The target is the divalent-cation tolerance protein CutA from Verrucomicrobiota. Its site spans helix surfaces, strands and a loop, and the binder is a 116-residue nanobody, numbered sequentially along its chain. All structures and outcomes here are computed predictions, not laboratory measurements.

Target sequence: MIQLVLTTFPSSVQARQTARQLVQARLAACGTVLPGAISIYTWNGNLEENRECLLLLKTTTDCVERLQVEIQRMHPYNVPEILSFKADSCFAAYAVWIRQSCTQSEGG

Starting nanobody: EVQLVESGGGLVQAGGSLGLSCSASGLTISKNAMGWYRQAPGKQREFVARINSYGGIYYADTVKGRFTISRDNAKNTVYLQMNSLKPEDTAVYYCSSVYFRGAEYWGQGTLVTVSS

Predicted structure:
């Protein structure tokens, strides 16, 4: 029902711009920008350390697929980190607010 | 060795159009996110447009509706069609490529001057 989507950006400016557009498009209720992350990984045989900015998006199961496609379209990376997690539970009033803030499926 | 070579820059009057090309060698553009950035004198380089390896296209707000990015995989070339040009579009335009994360290669740039 409620989902959290995690993605990372090379700068807080890009993360904020993305969050703004996704919230305005009603694909997420909220985007939380957390600067100051350091990502450590191996690439082409080298151990890399890069500063990144996290973006945490609160959305619905109905929106999550469209949200992921939009993040991929906008993202400056070619292989961006885009992970989705289902909430085991959510404070009821907050869940109502998320559903009301997101695009809902057309009736069936 | 990877090379990105921009061409098509020049002088154009406001309201006019100009097409830029970026020829790539040493990499396959269909497997990369390809992009255009620009830098006006005294300003920082700014994003213009991107076409990723999955077919997604994204534009800066300042150019939406006026600029079109496209690619020809057979020619290994990326294009930027610029319409309804404004003096504010005057800049050196750079092609970029990314295989995994942030921009890995840059061209040397092509100058676009838009006169009023």
């Amino acid at each position: 029902m409620i989902q959290l989507v995690l993605t990372t950006f090379p700068s807080s400016v890009q993360a904020r711009q993305t969050a703004r557009q996704l919230v305005q498009a009603r694909l997420a209720a909220c985007g939380t920008v957390l600067p100051g992350a350091i990502s450590i990984y191996t690439w082409n045989g080298n151990l890399e350390e890069n500063r990144e900015c996290l973006l945490l998006l609160k959305t619905t199961t109905d929106c999550v697929e469209r949200l992921q496609v939009e993040i991929q379209r906008m993202h400056p990376y070619n292989v961006p980190e885009i992970l989705s997690f289902k909430a085991d539970s959510c404070f009821a009033a907050y869940a109502v607010w998320i559903r009301q803030s997101c695009t809902q499926s057309e009736g069936g | 060795e990877v090379q990105l070579v921009e061409s098509g820059g020049g002088l154009v009057q406001a309201g006019g159009s100009l097409g830029l090309s970026c020829s790539a060698s040493g990499l396959t553009i269909s497997k990369n996110a390809m992009g255009w950035y620009r830098q006006a004198p005294g300003k920082q380089r700014e994003f213009v447009a991107r076409i990723n390896s999955y077919g997604g296209i994204y534009y800066a707000d300042t150019v939406k509706g006026r600029f079109t990015i496209s690619r020809d995989n057979a020619k290994n070339t990326v294009y930027l069609q610029m319409n309804s040009l404004k003096p504010e579009d005057t800049a050196v335009y750079y092609c970029s490529s990314v295989y995994f994360r942030g921009a890995e290669y840059w061209g040397q740039g092509t100058l676009v001057t838009v006169s009023s």

Each step mutates the incumbent, the best design so far, and is compared with it. Residues belong to the nanobody unless assigned to the target.

## Step 1: Position 99

Leucine goes in place of Tyr99, a CDR3 residue that packs against target Trp43 and hydrogen-bonds through its backbone to target Asn78. Predicted binding gets much worse. No reliable complex emerges, perhaps because this design depends on the ring's contact with the tryptophan.

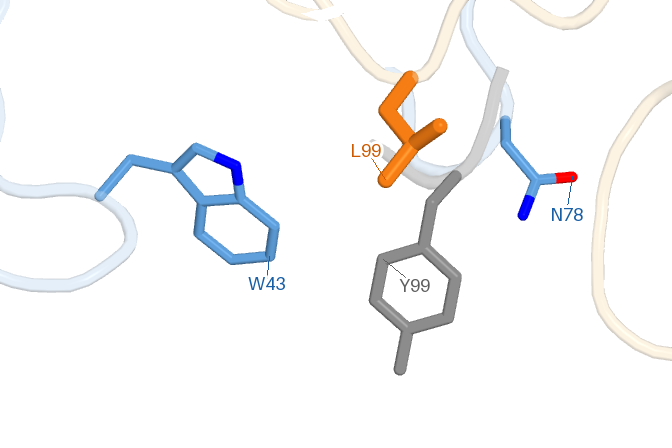
Leucine in place of Tyr99, overlaid on the earlier pose by target Trp43 and Asn78, with the old side chain gray, the new orange and target residues blue. In every panel, a dashed line is a polar contact in that particular model; the text goes by what most predictions agree on, which may be fewer bonds.

## Step 2: Position 32

Tyrosine goes in place of CDR1's Asn32, which only grazes target Asn78. The variant is predicted to be a better binder and becomes the incumbent. Tyr32 also makes little contact, but Tyr54 now packs against target Asn78, and Val98 against target Pro76 and Tyr77. Backbone bonds from Tyr99 and Phe100 to the target loop rearrange. The benefit seems indirect, possibly through loop positioning.

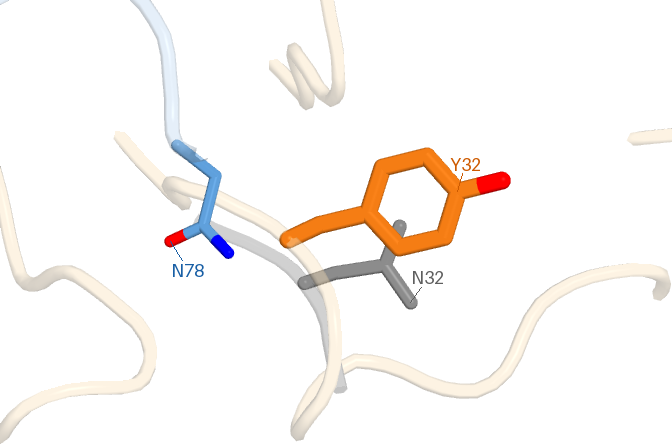
Tyrosine in place of Asn32, by target Asn78.

## Step 3: Positions 50 and 53

CDR2 takes phenylalanine in place of Arg50 and aspartate in place of Ser53. Arg50 hydrogen-bonds to the backbone of target Met74 and lies against target His75 and Pro76; Ser53 hydrogen-bonds to target Asn78. Of the two designs, the incumbent is by far the better predicted binder. The variant has no dependable pose. Phenylalanine cannot donate arginine's hydrogen bond, though either mutation could be responsible.

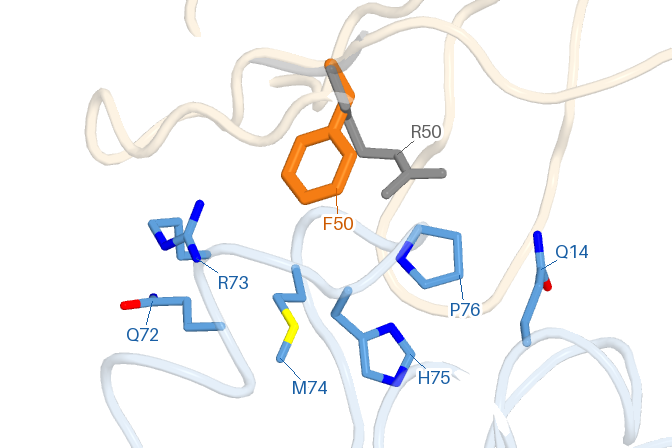
Phenylalanine in place of Arg50, overlaid on the earlier pose by target Gln14 and Gln72 through Pro76.

## Step 4: Positions 31 and 50

Threonine goes in place of CDR1's Lys31, whose backbone bonds to target Asn78, and serine in place of Arg50, which contacts target Met74 through Pro76. This variant is predicted to bind far less tightly than the incumbent. Thr31 keeps its bond, but Ser50 merely brushes target Gln14 and Pro76, and the backbone bonds of Ala33 and Ile57 disappear. Serine's short reach is the likelier cause, although it is not tested alone.

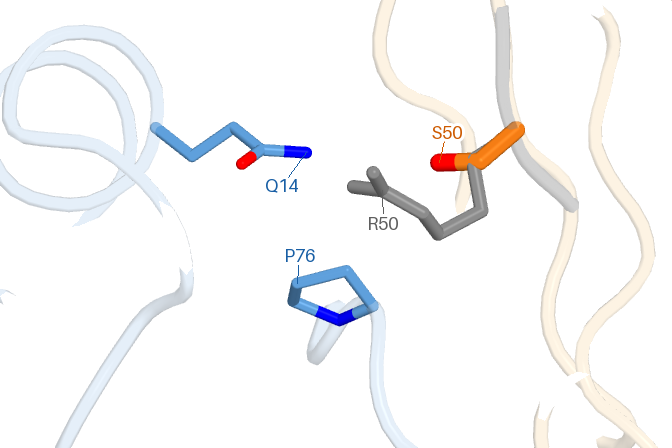
Serine in place of Arg50, by target Gln14 and Pro76, with the old binder overlaid on the new pose.

## Step 5: Position 54

Arginine goes in place of CDR2's Tyr54, which rests against target Gln72 and Asn78. The variant is expected to bind much less avidly than the incumbent. It cannot be placed with confidence; a flexible, charged chain may substitute poorly for a flat ring here.

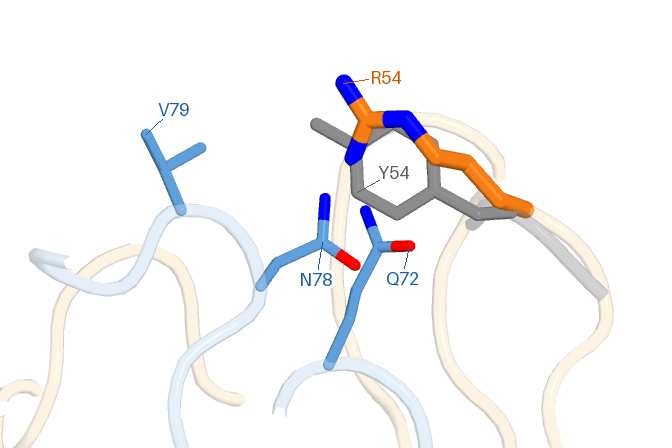
Arginine in place of Tyr54, overlaid on the earlier pose by target Gln72, Asn78 and Val79.

## Step 6: Position 33

Serine goes in place of CDR1's Ala33, which packs against target Asn78 and bonds to it through the backbone. Predicted binding gets worse. Ser33 keeps both contacts and adds a hydrogen bond to the backbone of target Pro76, but Val98 loses its packing on that proline. The bond may not repay the cost of burying a hydroxyl.

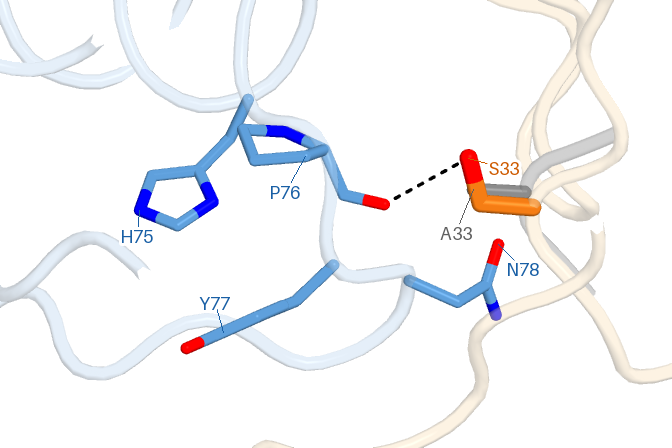
Serine in place of Ala33, by target His75 through Asn78.

## Step 7: Positions 54 and 101

Phenylalanine goes in place of Tyr54, beside target Gln72 and Asn78, and lysine in place of CDR3's Arg101. The arginine packs against the target's strands and Tyr77, hydrogen-bonds to its Thr8 and Tyr41, and forms salt bridges with its Glu52 and Glu81. The result is a worse predicted binder. Packing at both positions and the salt bridges survive, but the Thr8 bond goes and the Tyr41 bond passes to Gly102. Arginine's extra hydrogen-bond donors may matter, as may the tyrosine hydroxyl.

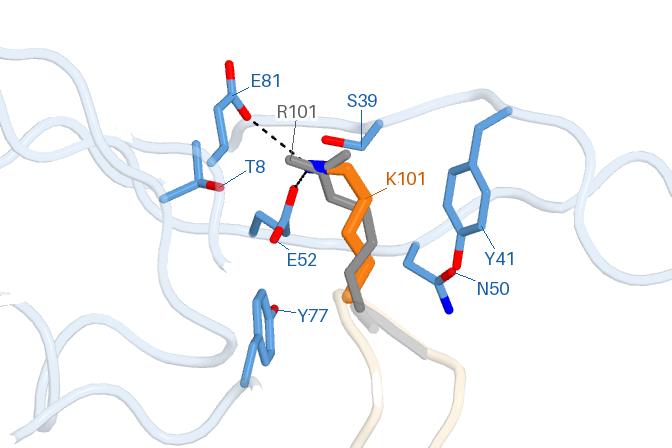
Lysine in place of Arg101, by target Thr8, Tyr41, Glu52 and Glu81.

## Step 8: Positions 33, 58 and 99

The mutations are proline in place of Ala33, leucine in place of CDR2's Tyr58 and alanine in place of Tyr99. The old residues contact, respectively, target Asn78; target Gln21, Arg73 and Met74; and target Trp43, Asn78 and Val79. The incumbent is much the better predicted binder. No credible pose remains. Proline lacks a backbone hydrogen-bond donor and two rings are gone, so no single cause stands out.

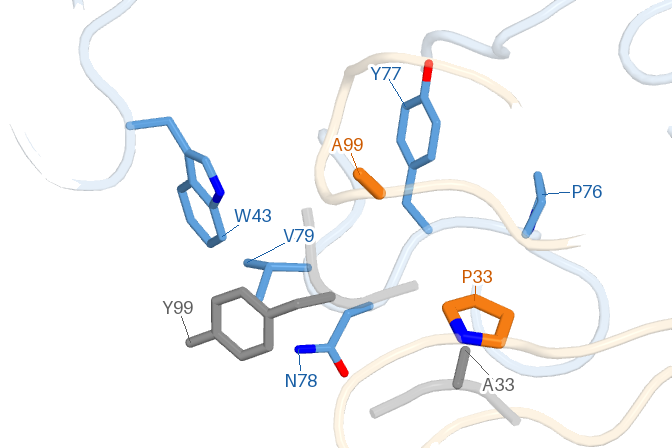
Proline in place of Ala33 and alanine in place of Tyr99, by target Trp43 and Pro76 through Val79.

## Step 9: Positions 58, 98 and 100

Phenylalanine goes in place of Tyr58, which hydrogen-bonds to target Gln21, and threonine in place of both Val98 and Phe100 in CDR3. Val98 packs against target Pro76 and Tyr77, and Phe100 against target Tyr41 and Trp43. This variant is computed to bind far less tightly. Phe58 loses the Gln21 bond and its packing on target Arg73. The threonines bond to the target backbone at Pro76 and Val79, but retain only the Trp43 packing. These polar gains apparently cannot offset the combined losses.

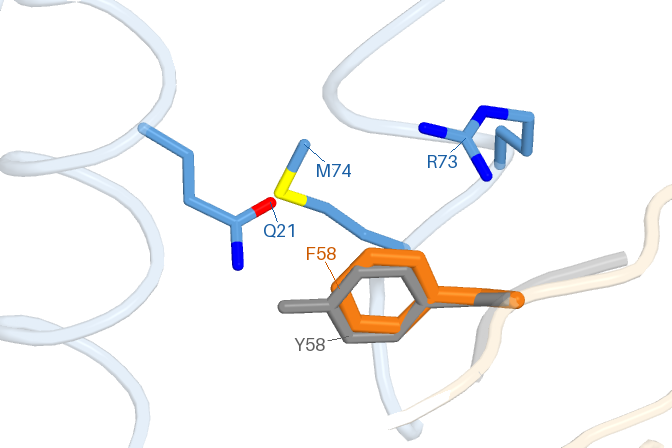
Phenylalanine in place of Tyr58, by target Gln21, Arg73 and Met74.

## Step 10: Position 32

Leucine goes in place of Tyr32, which lightly touches target Asn78. The variant is expected to bind much less avidly, and it yields no trustworthy pose. Direct contacts do not explain this. Asparagine and tyrosine both support a modelled complex, so a polar group may help organize the loop.

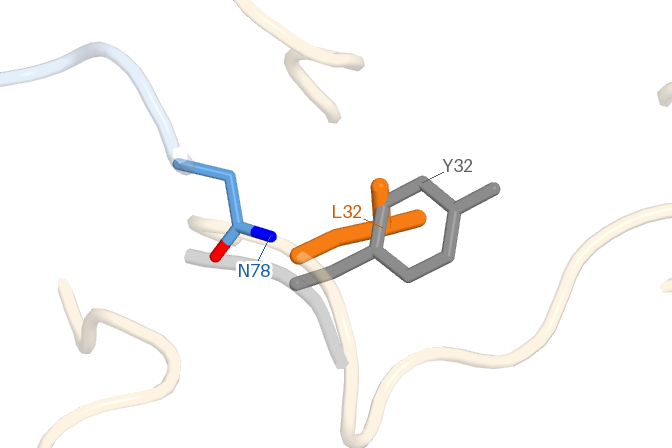
Leucine in place of Tyr32, by target Asn78.

## Step 11: Position 53

Glutamate goes in place of Ser53, whose side chain and backbone both hydrogen-bond to target Asn78. Predicted binding gets much worse, with no convincing complex. Together with the aspartate in step 3, this suggests that negative charge is unwelcome here.

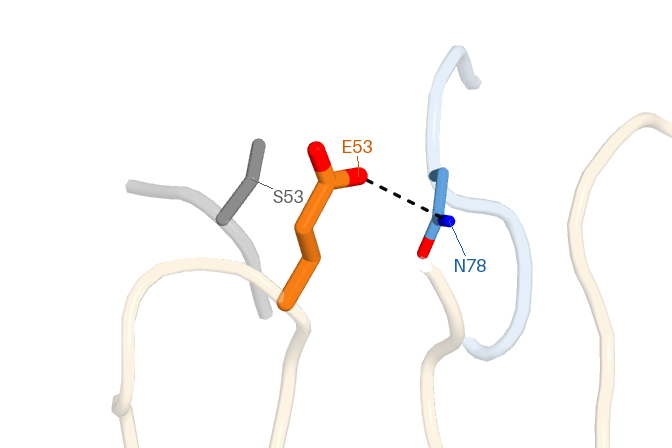
Glutamate in place of Ser53, by target Asn78.

## Step 12: Position 57

Proline goes in place of CDR2's Ile57, whose backbone hydrogen-bonds to target Arg73. The result is predicted to be a far worse binder. Its pose is uncertain, plausibly because proline removes the amide hydrogen and constrains the backbone.

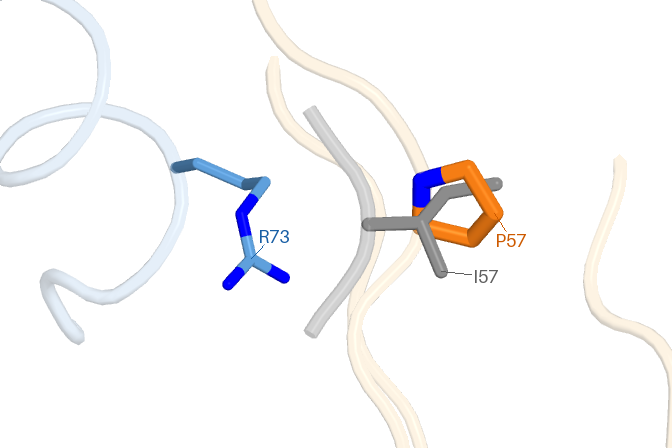
Proline in place of Ile57, by target Arg73.

## Step 13: Positions 98 and 103

CDR3 takes asparagine in place of Val98, which lies against target Pro76 and Tyr77, and lysine in place of Ala103, which touches target Trp43. The better predicted binder is the variant, and both mutations carry forward. Asn98 keeps the Tyr77 contact and bonds to the backbone of target Asn78. Lys103 keeps the Trp43 contact and forms a salt bridge with target Glu48. Adding polar partners while retaining much of the packing may explain the gain, though the shares are unknown.

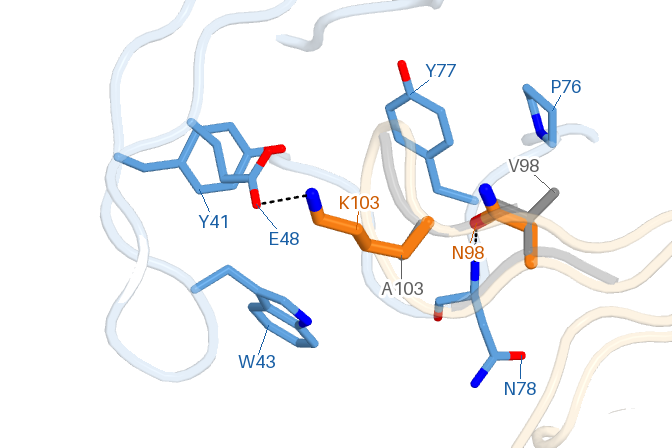
Asparagine in place of Val98 and lysine in place of Ala103, by target Trp43, Glu48, Tyr77 and Asn78.

## Step 14: Positions 53, 56 and 99

The mutations are arginine in place of Ser53, leucine in place of CDR2's Gly56 and leucine in place of Tyr99. Ser53 bonds to target Asn78, Gly56 skims target Arg73, and Tyr99 contacts target Trp43, Asn78 and Val79. This variant is predicted to bind more tightly, and it becomes the incumbent.

Leu56 now packs against target Arg73, while Arg53 makes only glancing contacts and Leu99 keeps just a backbone bond to target Asn78. Tyr32 gains packing on that asparagine as Tyr54 loses it. No mutation is isolated, but the contrast with step 1 suggests that tolerance of Leu99 depends on its surroundings.

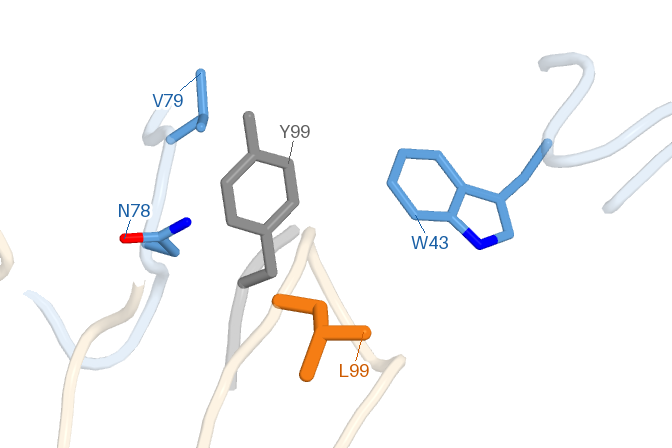
Leucine in place of Tyr99, by target Trp43, Asn78 and Val79.

## Step 15: Positions 50 and 98

Serine goes in place of Arg50, which bonds to the backbone of target Met74 and His75, and proline in place of Asn98, which bonds to that of target Asn78. The variant is expected to bind far less avidly. All these bonds vanish and the pose shifts: Ser50 bonds to target Gln14, and Ala33 leaves target Asn78. Arg50 again looks like an anchor, although proline may contribute to the loss.

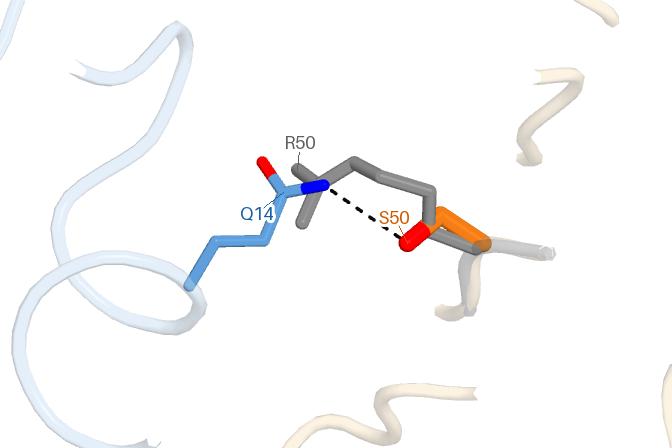
Serine in place of Arg50, by target Gln14, with the old binder overlaid on the new pose.

## Step 16: Positions 29 and 54

Phenylalanine goes in place of both CDR1's Ile29, which has no consistent target contact, and Tyr54, which now only grazes target Gln72. Predicted binding gets worse. Neither position gains a contact, while Tyr32 loses its packing on target Asn78 and Asn52 its bond to the backbone of target Gln72. The effect is presumably indirect.

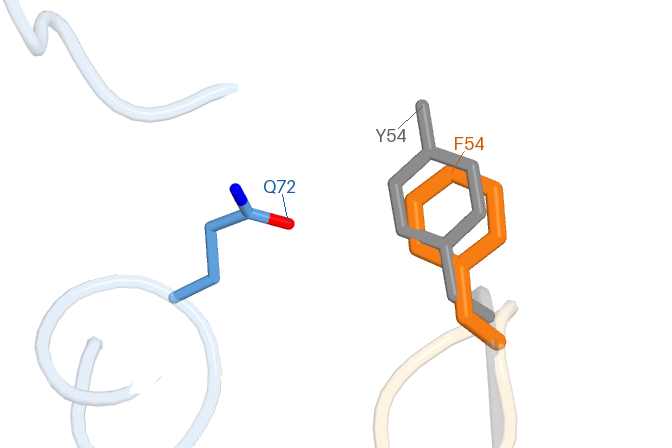
Phenylalanine in place of Tyr54, by target Gln72.

## Step 17: Positions 56, 98 and 103

The mutations are phenylalanine in place of Leu56, threonine in place of Asn98 and alanine in place of Lys103. The old residues contact, respectively, target Arg73; target Tyr77 and Asn78; and target Trp43 and Glu48. The result is a far worse predicted binder, with no reliable pose. Alanine cannot form the salt bridge, but the other two mutations may share responsibility.

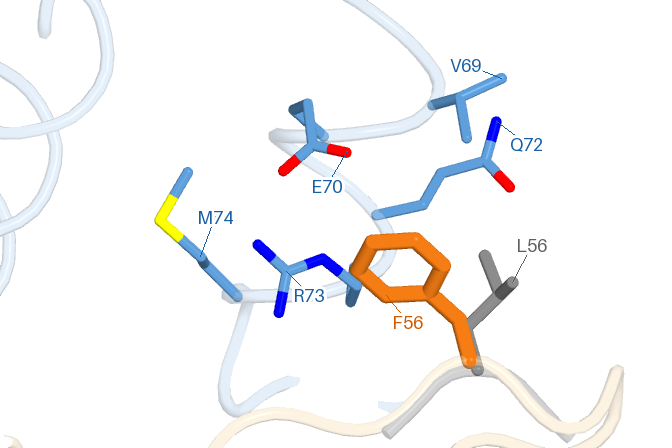
Phenylalanine in place of Leu56, overlaid on the earlier pose by target Val69, Glu70 and Gln72 through Met74.

## The resulting design

The best design comes from step 14 and carries Tyr32, Arg53, Leu56, Asn98, Leu99 and Lys103. It is predicted to bind far better than the starting nanobody, through a confidently modelled interface.

Final nanobody: EVQLVESGGGLVQAGGSLGLSCSASGLTISKYAMGWYRQAPGKQREFVARINRYGLIYYADTVKGRFTISRDNAKNTVYLQMNSLKPEDTAVYYCSSNLFRGKEYWGQGTLVTVSS

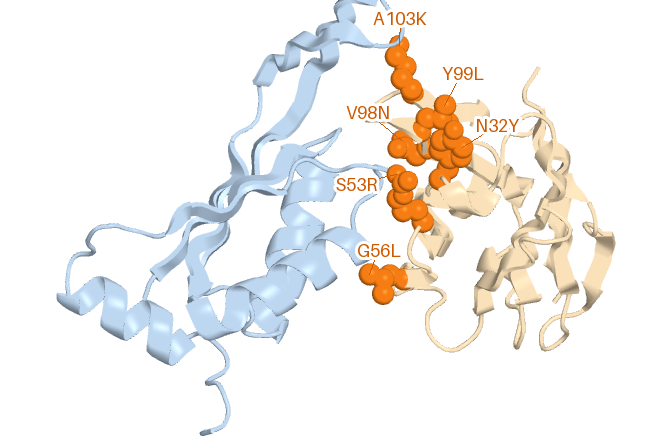
The whole final complex, with the target pale blue, the binder pale orange and side chains that differ from the start as orange spheres.

## What the predictions favor

The interface centers on the target loop around Asn78, which bonds to the binder's backbone at 31, 33 and 99. The predictions favor tyrosine at 32, alanine over serine at 33, and arginine at 50 to reach the backbone of target Met74 and His75. Along the target helices, the favored design has leucine at 56, a backbone bond from 57, and tyrosine at 58 to pack and hydrogen-bond.

Its CDR3 offers an amide at 98, an aromatic ring at 100 against target Tyr41 and Trp43, and positive charges at 101 and 103 facing target Glu52, Glu81 and Glu48. Most of these preferences rest on combined mutations.

The predictions argue against leucine at 32, acidic residues at 53, replacing Arg50 or Tyr54, and proline where the backbone bonds to the target. Leucine at 99 fares well only in combination, and an added hydrogen bond is no guarantee of improvement when packing is lost.